Changes to a minibinder against a bacterial 4-fold beta flower domain-containing protein

Target sequence: MKPLFDKNCELVGWIEPMKHIFDTNMNWVAYISNGHAWSSETGNWLGPVLGLLCFDQTGRVVAWNPKERVSGIPRPARPARAARVARPARPARPARPARPARPATPSGGWSPMSFWAWLSQ

Starting binder sequence: SLPSDDVMMNLYKELQRFAKKNGLNMRDINRLFGRIYIAIDELPNMEEFLADIAESASKFASKRVQRELARILRKYYKLYLRAKRIDALLAQ

Structure prediction before any mutation:
């Protein structure tokens, strides 16, 4: 797993690429299906995910890992609702952590939405 | 996941315990962790790394608490360097 940071260089969670997102206490908070994040609690669409970048529903970055490069910019169109995924069998294993450099600003810029507001949609 | 990723998560768990022990705010720890994560790869040696993080920590931690932090970071810096060598072998 890789750590996720917000615009303030604050750790907000952990990502298992293309699979799951966890909070700082390793609670399962979202699943990733076909390049989009969905709430583990509600199944609501949260926004696109491209590698280690998490986007709000308008295509602005909510969280990222600056050590991994991603190609392309996600399209911020609402997808068809994904079926809810089963709770992952693996999240009990601890995984390990990143900084934003003074980034190159993510394409499209930072979301005004906090990571926690993003999860609550 | 890579051994170096595992080392850094174990460091974060240690920092959570360290924060609880010393009454530190987790927002300060989560920001400090962001700086640790970048600095550990960008700075050329342990002493420059420790100096950079101590400066950041001085904004919310006493010198006694900073010395405890430095002990933790020396341990994990060494573990991280070993793990990075294994990462490189796995990439071959």
């Amino acid at each position: 797993m890789k750590p996720l940071f917000d615009k303030n260089c604050e750790l907000v969670g952990w990502i298992e690429p293309m699979k799951h997102i966890f909070d700082t206490n390793m609670n399962w908070v979202a699943y990733i299906s076909n390049g989009h994040a969905w709430s583990s609690e509600t199944g609501n669409w949260l926004g696109p995910v491209l590698g280690l970048l998490c986007f709000d529903q308008t295509g602005r970055v909510v969280a990222w890992n600056p050590k991994e490069r991603v190609s392309g910019i996600p399209r911020p169109a609402r997808p068809a609702r994904a079926a809810r995924v089963a709770r992952p069998a693996r999240p009990a294993r601890p995984a390990r952590p990143a900084r934003p450099a003074r980034p190159a600003t993510p394409s499209g810029g930072w979301s005004p939405m906090s990571f926690w507001a993003w999860l609550s949609q | 996941s890579l051994p170096s990723d595992d080392v850094m998560m174990n460091l974060y768990k240690e920092l959570q315990r360290f924060a609880k022990k010393n009454g530190l705010n987790m927002r300060d720890i989560n920001r400090l962790f962001g700086r640790i994560y970048i600095a550990i790869d960008e700075l050329p040696n342990m002493e420059e790394f420790l100096a950079d993080i101590a400066e950041s920590a001085s904004k919310f931690a006493s010198k006694r608490v900073q010395r405890e932090l430095a002990r933790i970071l020396r341990k994990y810096y060494k573990l991280y360097l070993r793990a990075k060598r294994i990462d490189a072998l796995l990439a071959q």

Every structure and every effect on binding described here came from computer prediction, not measurement.

Candidate 1. Changing binder R31→Q was predicted to weaken binding greatly. In the starting design, R31 on the second helix had rested against target E10 and formed a salt bridge with it. Glutamine can hydrogen bond but carries no charge, and the new complex could not be modelled reliably, suggesting that the charge pair mattered. The starting sequence remained the working design.

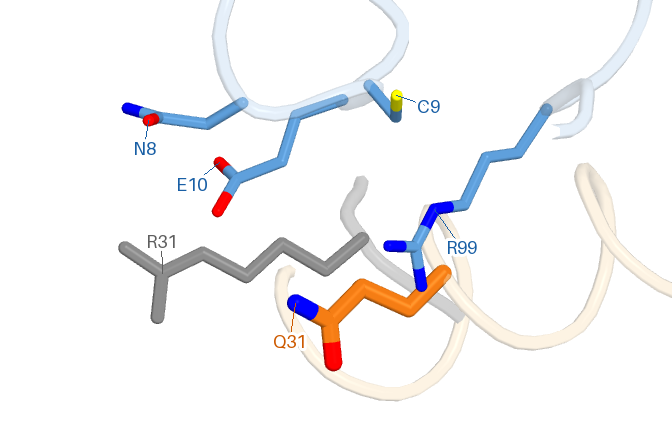
R31→Q near target C9, E10 and R99, with the old side chain in gray, the new one in orange and target residues in blue. In every panel, a dashed line is a polar contact in that particular model; some don't hold up in repeat predictions, and the text doesn't count them.

Candidate 2. With N30→M, the modelled interaction got much weaker. N30, also on the second helix, had touched target L11 and shared a backbone-to-backbone hydrogen bond with it. Methionine has the same backbone groups, but its longer side chain may not have suited such a close approach. No dependable placement emerged, and N30 stayed.

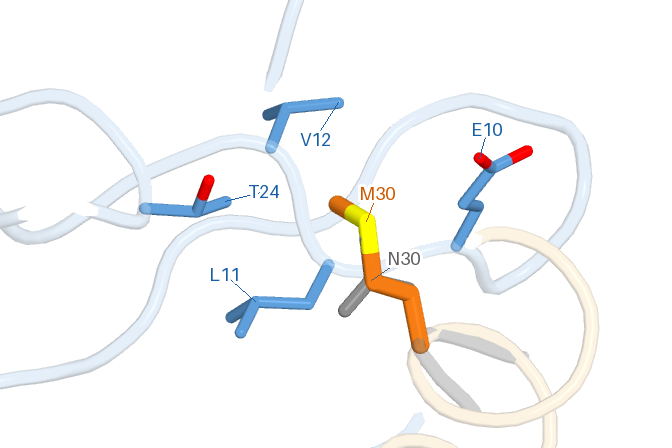
N30→M overlaid on the earlier design's pose, near target E10, L11 and T24.

Candidate 3. Predicted affinity decreased sharply with N30→D, which was discarded. The binder settled differently: D30 made its backbone hydrogen bond with target R99 instead of L11, and binder Y37 and I38 picked up target P66. Aspartate is about the size of asparagine, so its negative charge near target E10 was a plausible cause.

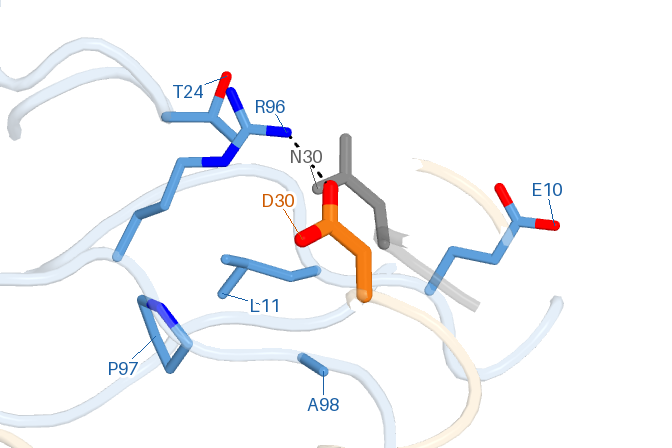
N30→D with target E10, L11, R96 and P97.

Candidate 4. R31→E was expected to reduce affinity severely and was not kept. It replaced the positive partner of target E10 with a like charge, and the binding mode became uncertain. Together with the glutamine result, this pointed to a need for positive charge at position 31.

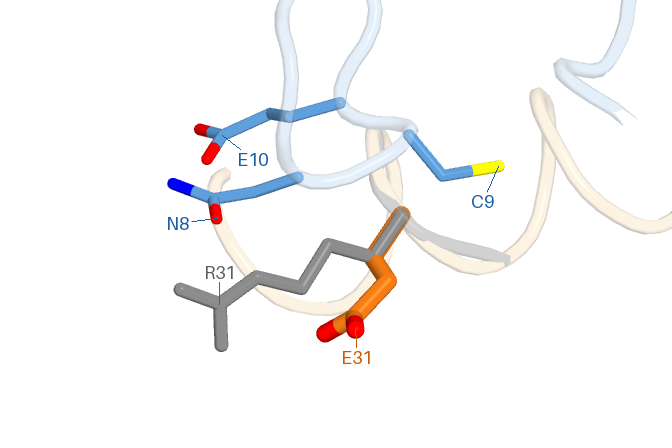
R31→E superimposed on the earlier design's pose, beside target N8, C9 and E10.

Candidate 5. The change M9→N made the modelled interaction far weaker. From the first helix, M9 had reached target W14, M26, P94, A95 and R96. A polar amide is probably a poor match for that largely nonpolar surface, and no trustworthy complex was obtained. The working design was unchanged.

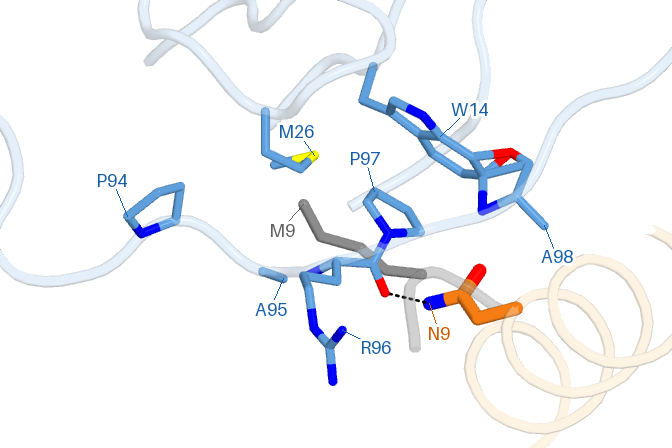
M9→N with target W14, M26, P94, A95 and R96.

Candidate 6. Y12→L was predicted to weaken binding substantially and was dropped. The ring of Y12, on the first helix, had lain against target L11, W14 and T24. Leucine is hydrophobic but lacks a flat aromatic face, which this patch may prefer. The variant's position on the target was too uncertain to confirm that.

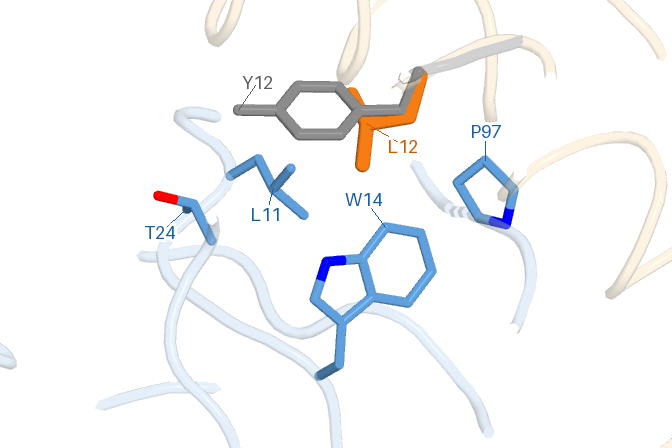
Y12→L laid over the earlier design's pose, with target L11, W14 and T24.

Candidate 7. D6→R brought a large decrease in predicted affinity and was set aside. D6, early in the first helix, had formed a salt bridge with target R96, whereas R6 found no lasting partner, perhaps through charge repulsion. The binder moved, bringing its Y12 to target A95 and R96 and its K13 to P94. Binder Y12 and F33 both left target W14, and N30 lost its backbone bond to target L11.

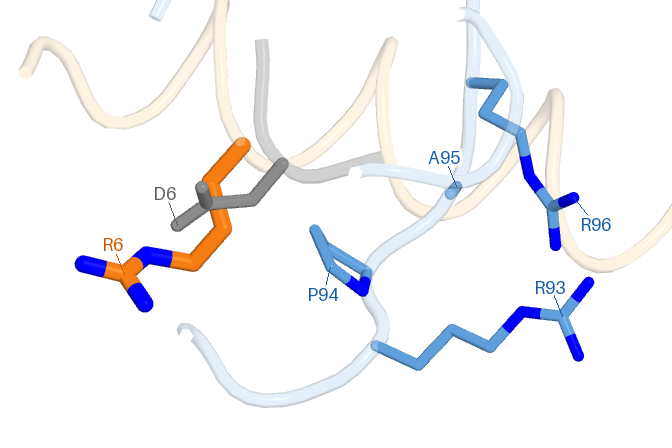
D6→R beside target R93, P94, A95 and R96.

Candidate 8. With D5→N, affinity was expected to be greatly reduced, so D5 was retained. This first-helix aspartate had lain against target K2 in a salt bridge. Asparagine keeps the shape and removes the charge, so the lost ion pair was the likeliest reason that no reliable arrangement was found.

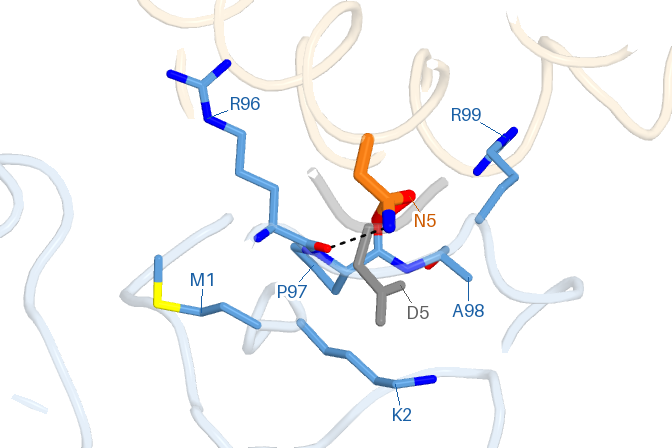
D5→N with target M1, K2 and R96.

Candidate 9. The modelled interaction got much weaker with F33→H, which was not carried forward. F33, on the second helix, had sat among target F5, L11, W14 and P97. The smaller, more polar histidine ring probably filled this hydrophobic site poorly, although the model left its contacts unresolved.

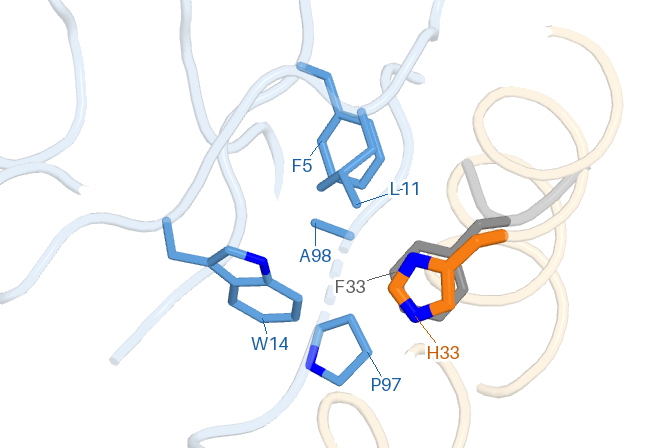
F33→H overlaid on the earlier design's pose, among target F5, L11, W14 and P97.

Candidate 10. Y37→V was predicted to weaken binding severely. Y37, one helical turn beyond F33, had touched target P3, F5, K67, A98 and R99, and made a hydrogen bond with K67 involving the backbone. Valine was presumably too short to span that surface. The complex was poorly determined, and Y37 stayed.

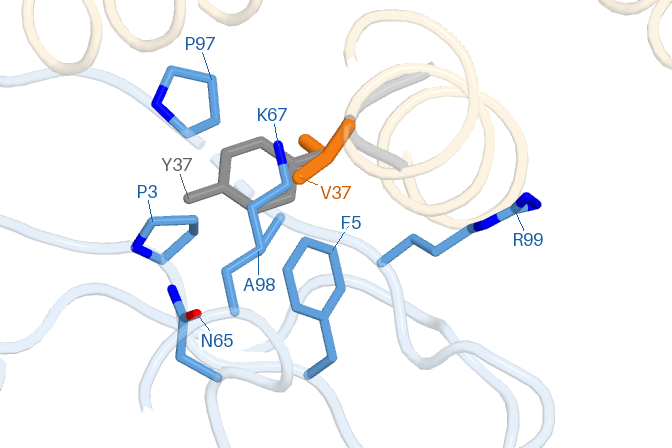
Y37→V placed on the earlier design's pose, with target P3, F5, K67 and R99.

Candidate 11. Predicted affinity also decreased steeply with Y37→R, and the change was discarded. Arginine offered length, but it would have put a flexible, positive side chain near target K67 and R99 in place of a broad ring. No credible binding mode was available to test that explanation.

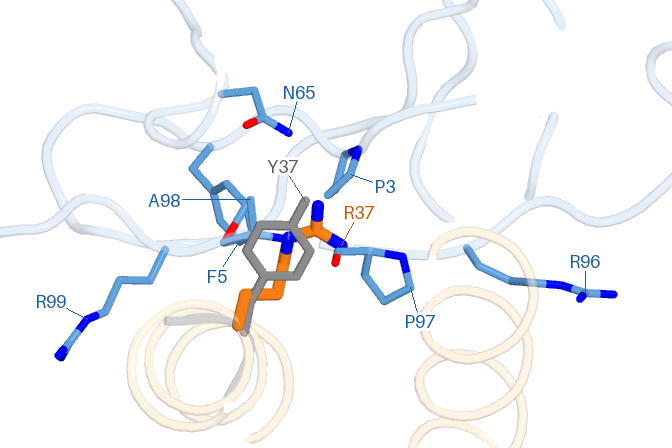
Y37→R placed on the earlier design's pose, with target P3, F5, N65 and R99.

Candidate 12. Y37→H was expected to reduce affinity greatly and was likewise dropped. Histidine kept a ring against which target P3 and F5 might have rested, yet the binder could not be placed with confidence. The replacements at position 37 together suggested a need for a large, fairly hydrophobic aromatic residue.

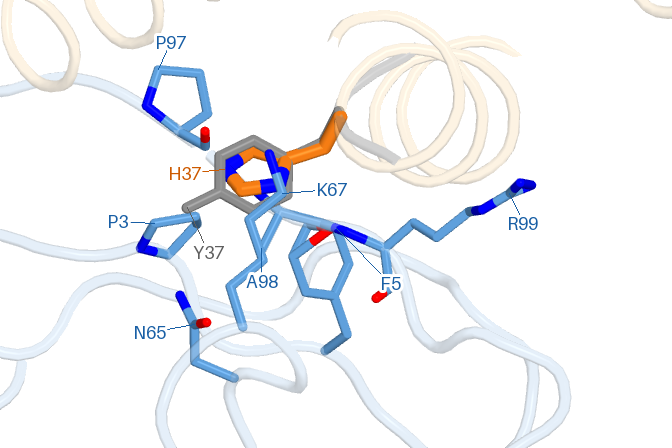
Y37→H placed on the earlier design's pose, with target P3, F5, N65 and K67.

Candidate 13. M9→V was predicted to strengthen binding. The binder repositioned, and V9 kept the contacts with target W14 and M26 while giving up those with P94, A95 and R96. Valine is nonpolar, unlike the asparagine tried earlier, and its compactness may have let the helix seat better. The contacts alone did not explain the gain. This candidate became the working design.

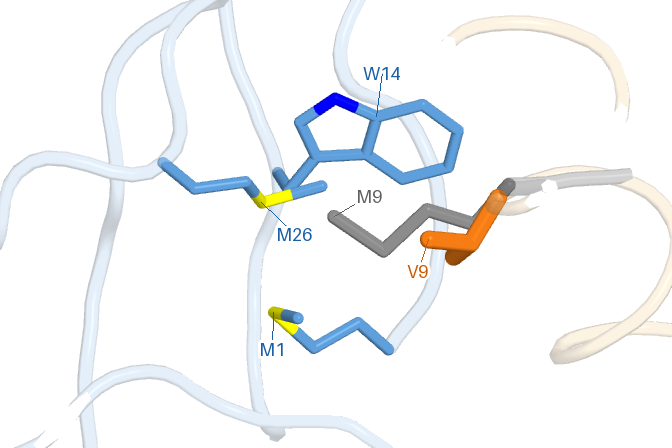
M9→V with target M1, W14 and M26, the old binder superimposed on the new pose.

Candidate 14. With G34→F, predicted affinity increased. Glycine, on the second helix, had only grazed target F5 and C9. After the binder adjusted its position, the new ring nestled against F5, C9, W64 and P66, apparently covering a hydrophobic patch that had been mostly unused. F34 joined V9 in the working design.

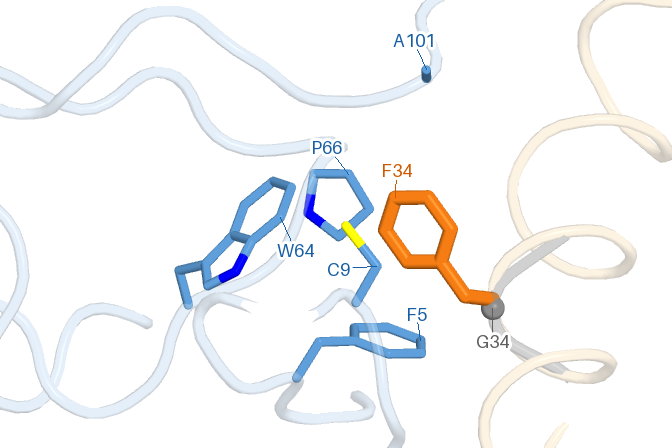
G34→F with target F5, C9, W64 and P66, the old binder superimposed on the new pose.

Candidate 15. F33→Y left the modelled interaction about as strong as in the working design. Tyrosine kept the contacts that F33 now had with target P3, F5, L11 and W14, and also reached A95 and R96, hydrogen bonding to their backbone. The cost of taking a hydroxyl out of water may have offset those bonds. F33 was retained.

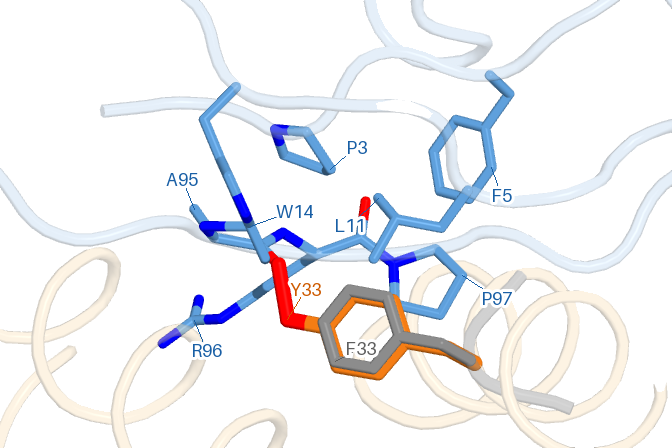
F33→Y with target F5, L11, W14, A95 and R96.

Candidate 16. K13→V had little effect on predicted affinity and was not adopted. K13, on the first helix, had leaned on target M26, while valine made no persistent contact in a somewhat different arrangement. The M26 contact therefore seemed to contribute little.

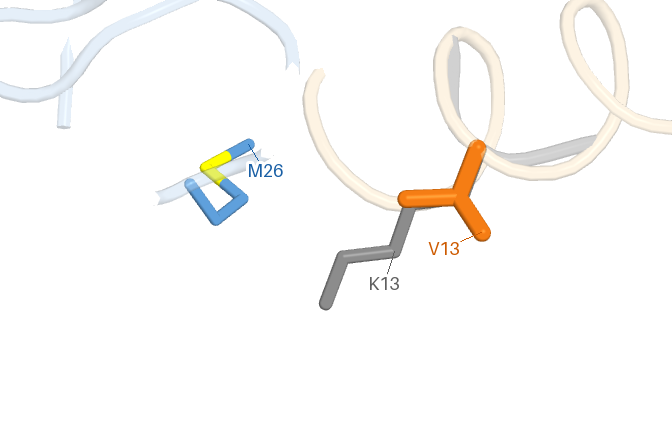
K13→V beside target M26.

Candidate 17. F34→Y was expected to leave affinity essentially unchanged. Tyrosine met the same target residues, F5, C9, W64 and P66, although the binder moved and its I38 lost touch with target P100. The shared aromatic ring appeared to be what counted, and the working design kept F34.

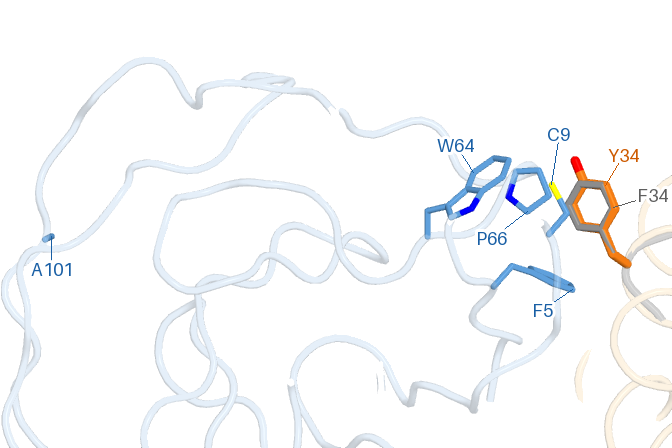
F34→Y among target F5, C9, W64 and P66.

Candidate 18. Predicted affinity hardly changed with R35→K. R35, on the second helix, had lain against target R99 despite their like charges. Lysine had no consistent partner, and as the binder resettled, its I38 parted from target P100. Relief of repulsion may have balanced the lost contacts. R35 stayed.

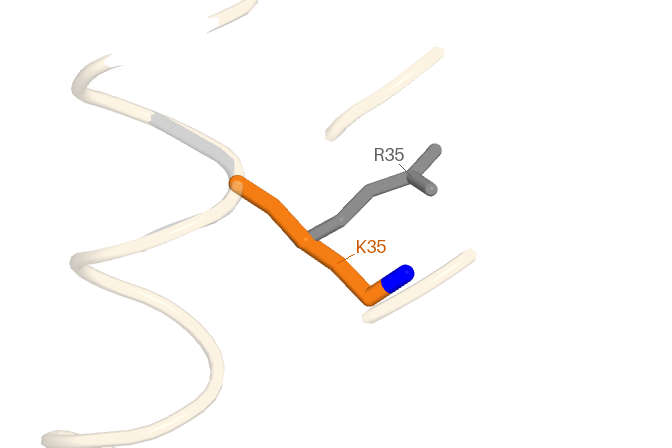
R35→K with the old binder laid onto the new pose and no target residue near enough to draw.

Candidate 19. Y12→H was predicted neither to strengthen nor to weaken binding appreciably, and Y12 was kept. Histidine held on to target L11 and W14 but no longer reached T24. This fitted a preference for a flat ring at position 12, though leucine had been tried before V9 and F34 were present, so the comparison was indirect.

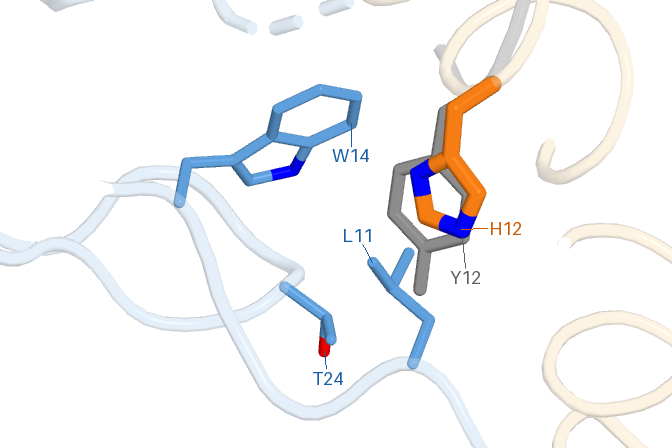
Y12→H with target L11, W14 and T24.

The best design overall was candidate 14, carrying M9→V and G34→F. It was predicted to bind far more strongly than the starting design, and its interface was modelled with confidence.

Final binder sequence: SLPSDDVMVNLYKELQRFAKKNGLNMRDINRLFFRIYIAIDELPNMEEFLADIAESASKFASKRVQRELARILRKYYKLYLRAKRIDALLAQ

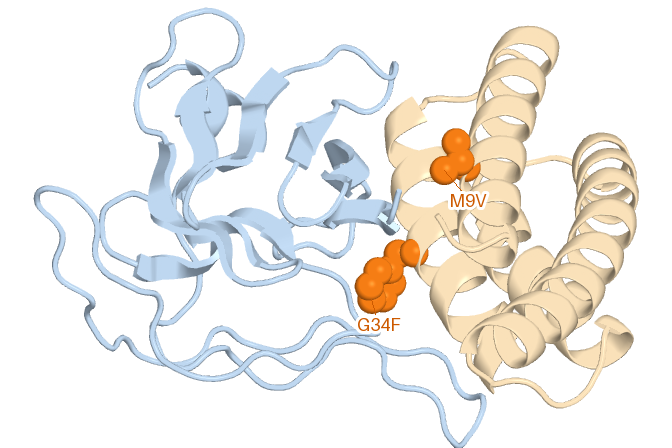
The whole final complex, with the target in pale blue, the binder in pale orange and the changed side chains, V9 and F34, as orange spheres.

Overall, the predictions favored large aromatic residues at binder positions 33, 34 and 37, covering target P3, F5, C9, L11, W14, W64 and P66. Phenylalanine or tyrosine served at 33 and 34, and tyrosine was preferred at 37. On the first helix they favored a compact nonpolar residue at 9 against target W14, and a flat ring at 12 against L11 and W14. Around this core they favored negative D5 opposite target K2, positive R31 opposite E10, and neutral N30 where the binder's backbone met that of target L11. Positions 13 and 35 tolerated the replacements tried.

The changes to avoid, all tested on the starting design, were removing the charge at 5, removing or reversing it at 31, and putting methionine or aspartate at 30, asparagine at 9, leucine at 12, histidine at 33, or valine, arginine or histidine at 37. Arginine at 6 was also disfavored, although the salt bridge from D6 to target R96 was absent from the final model.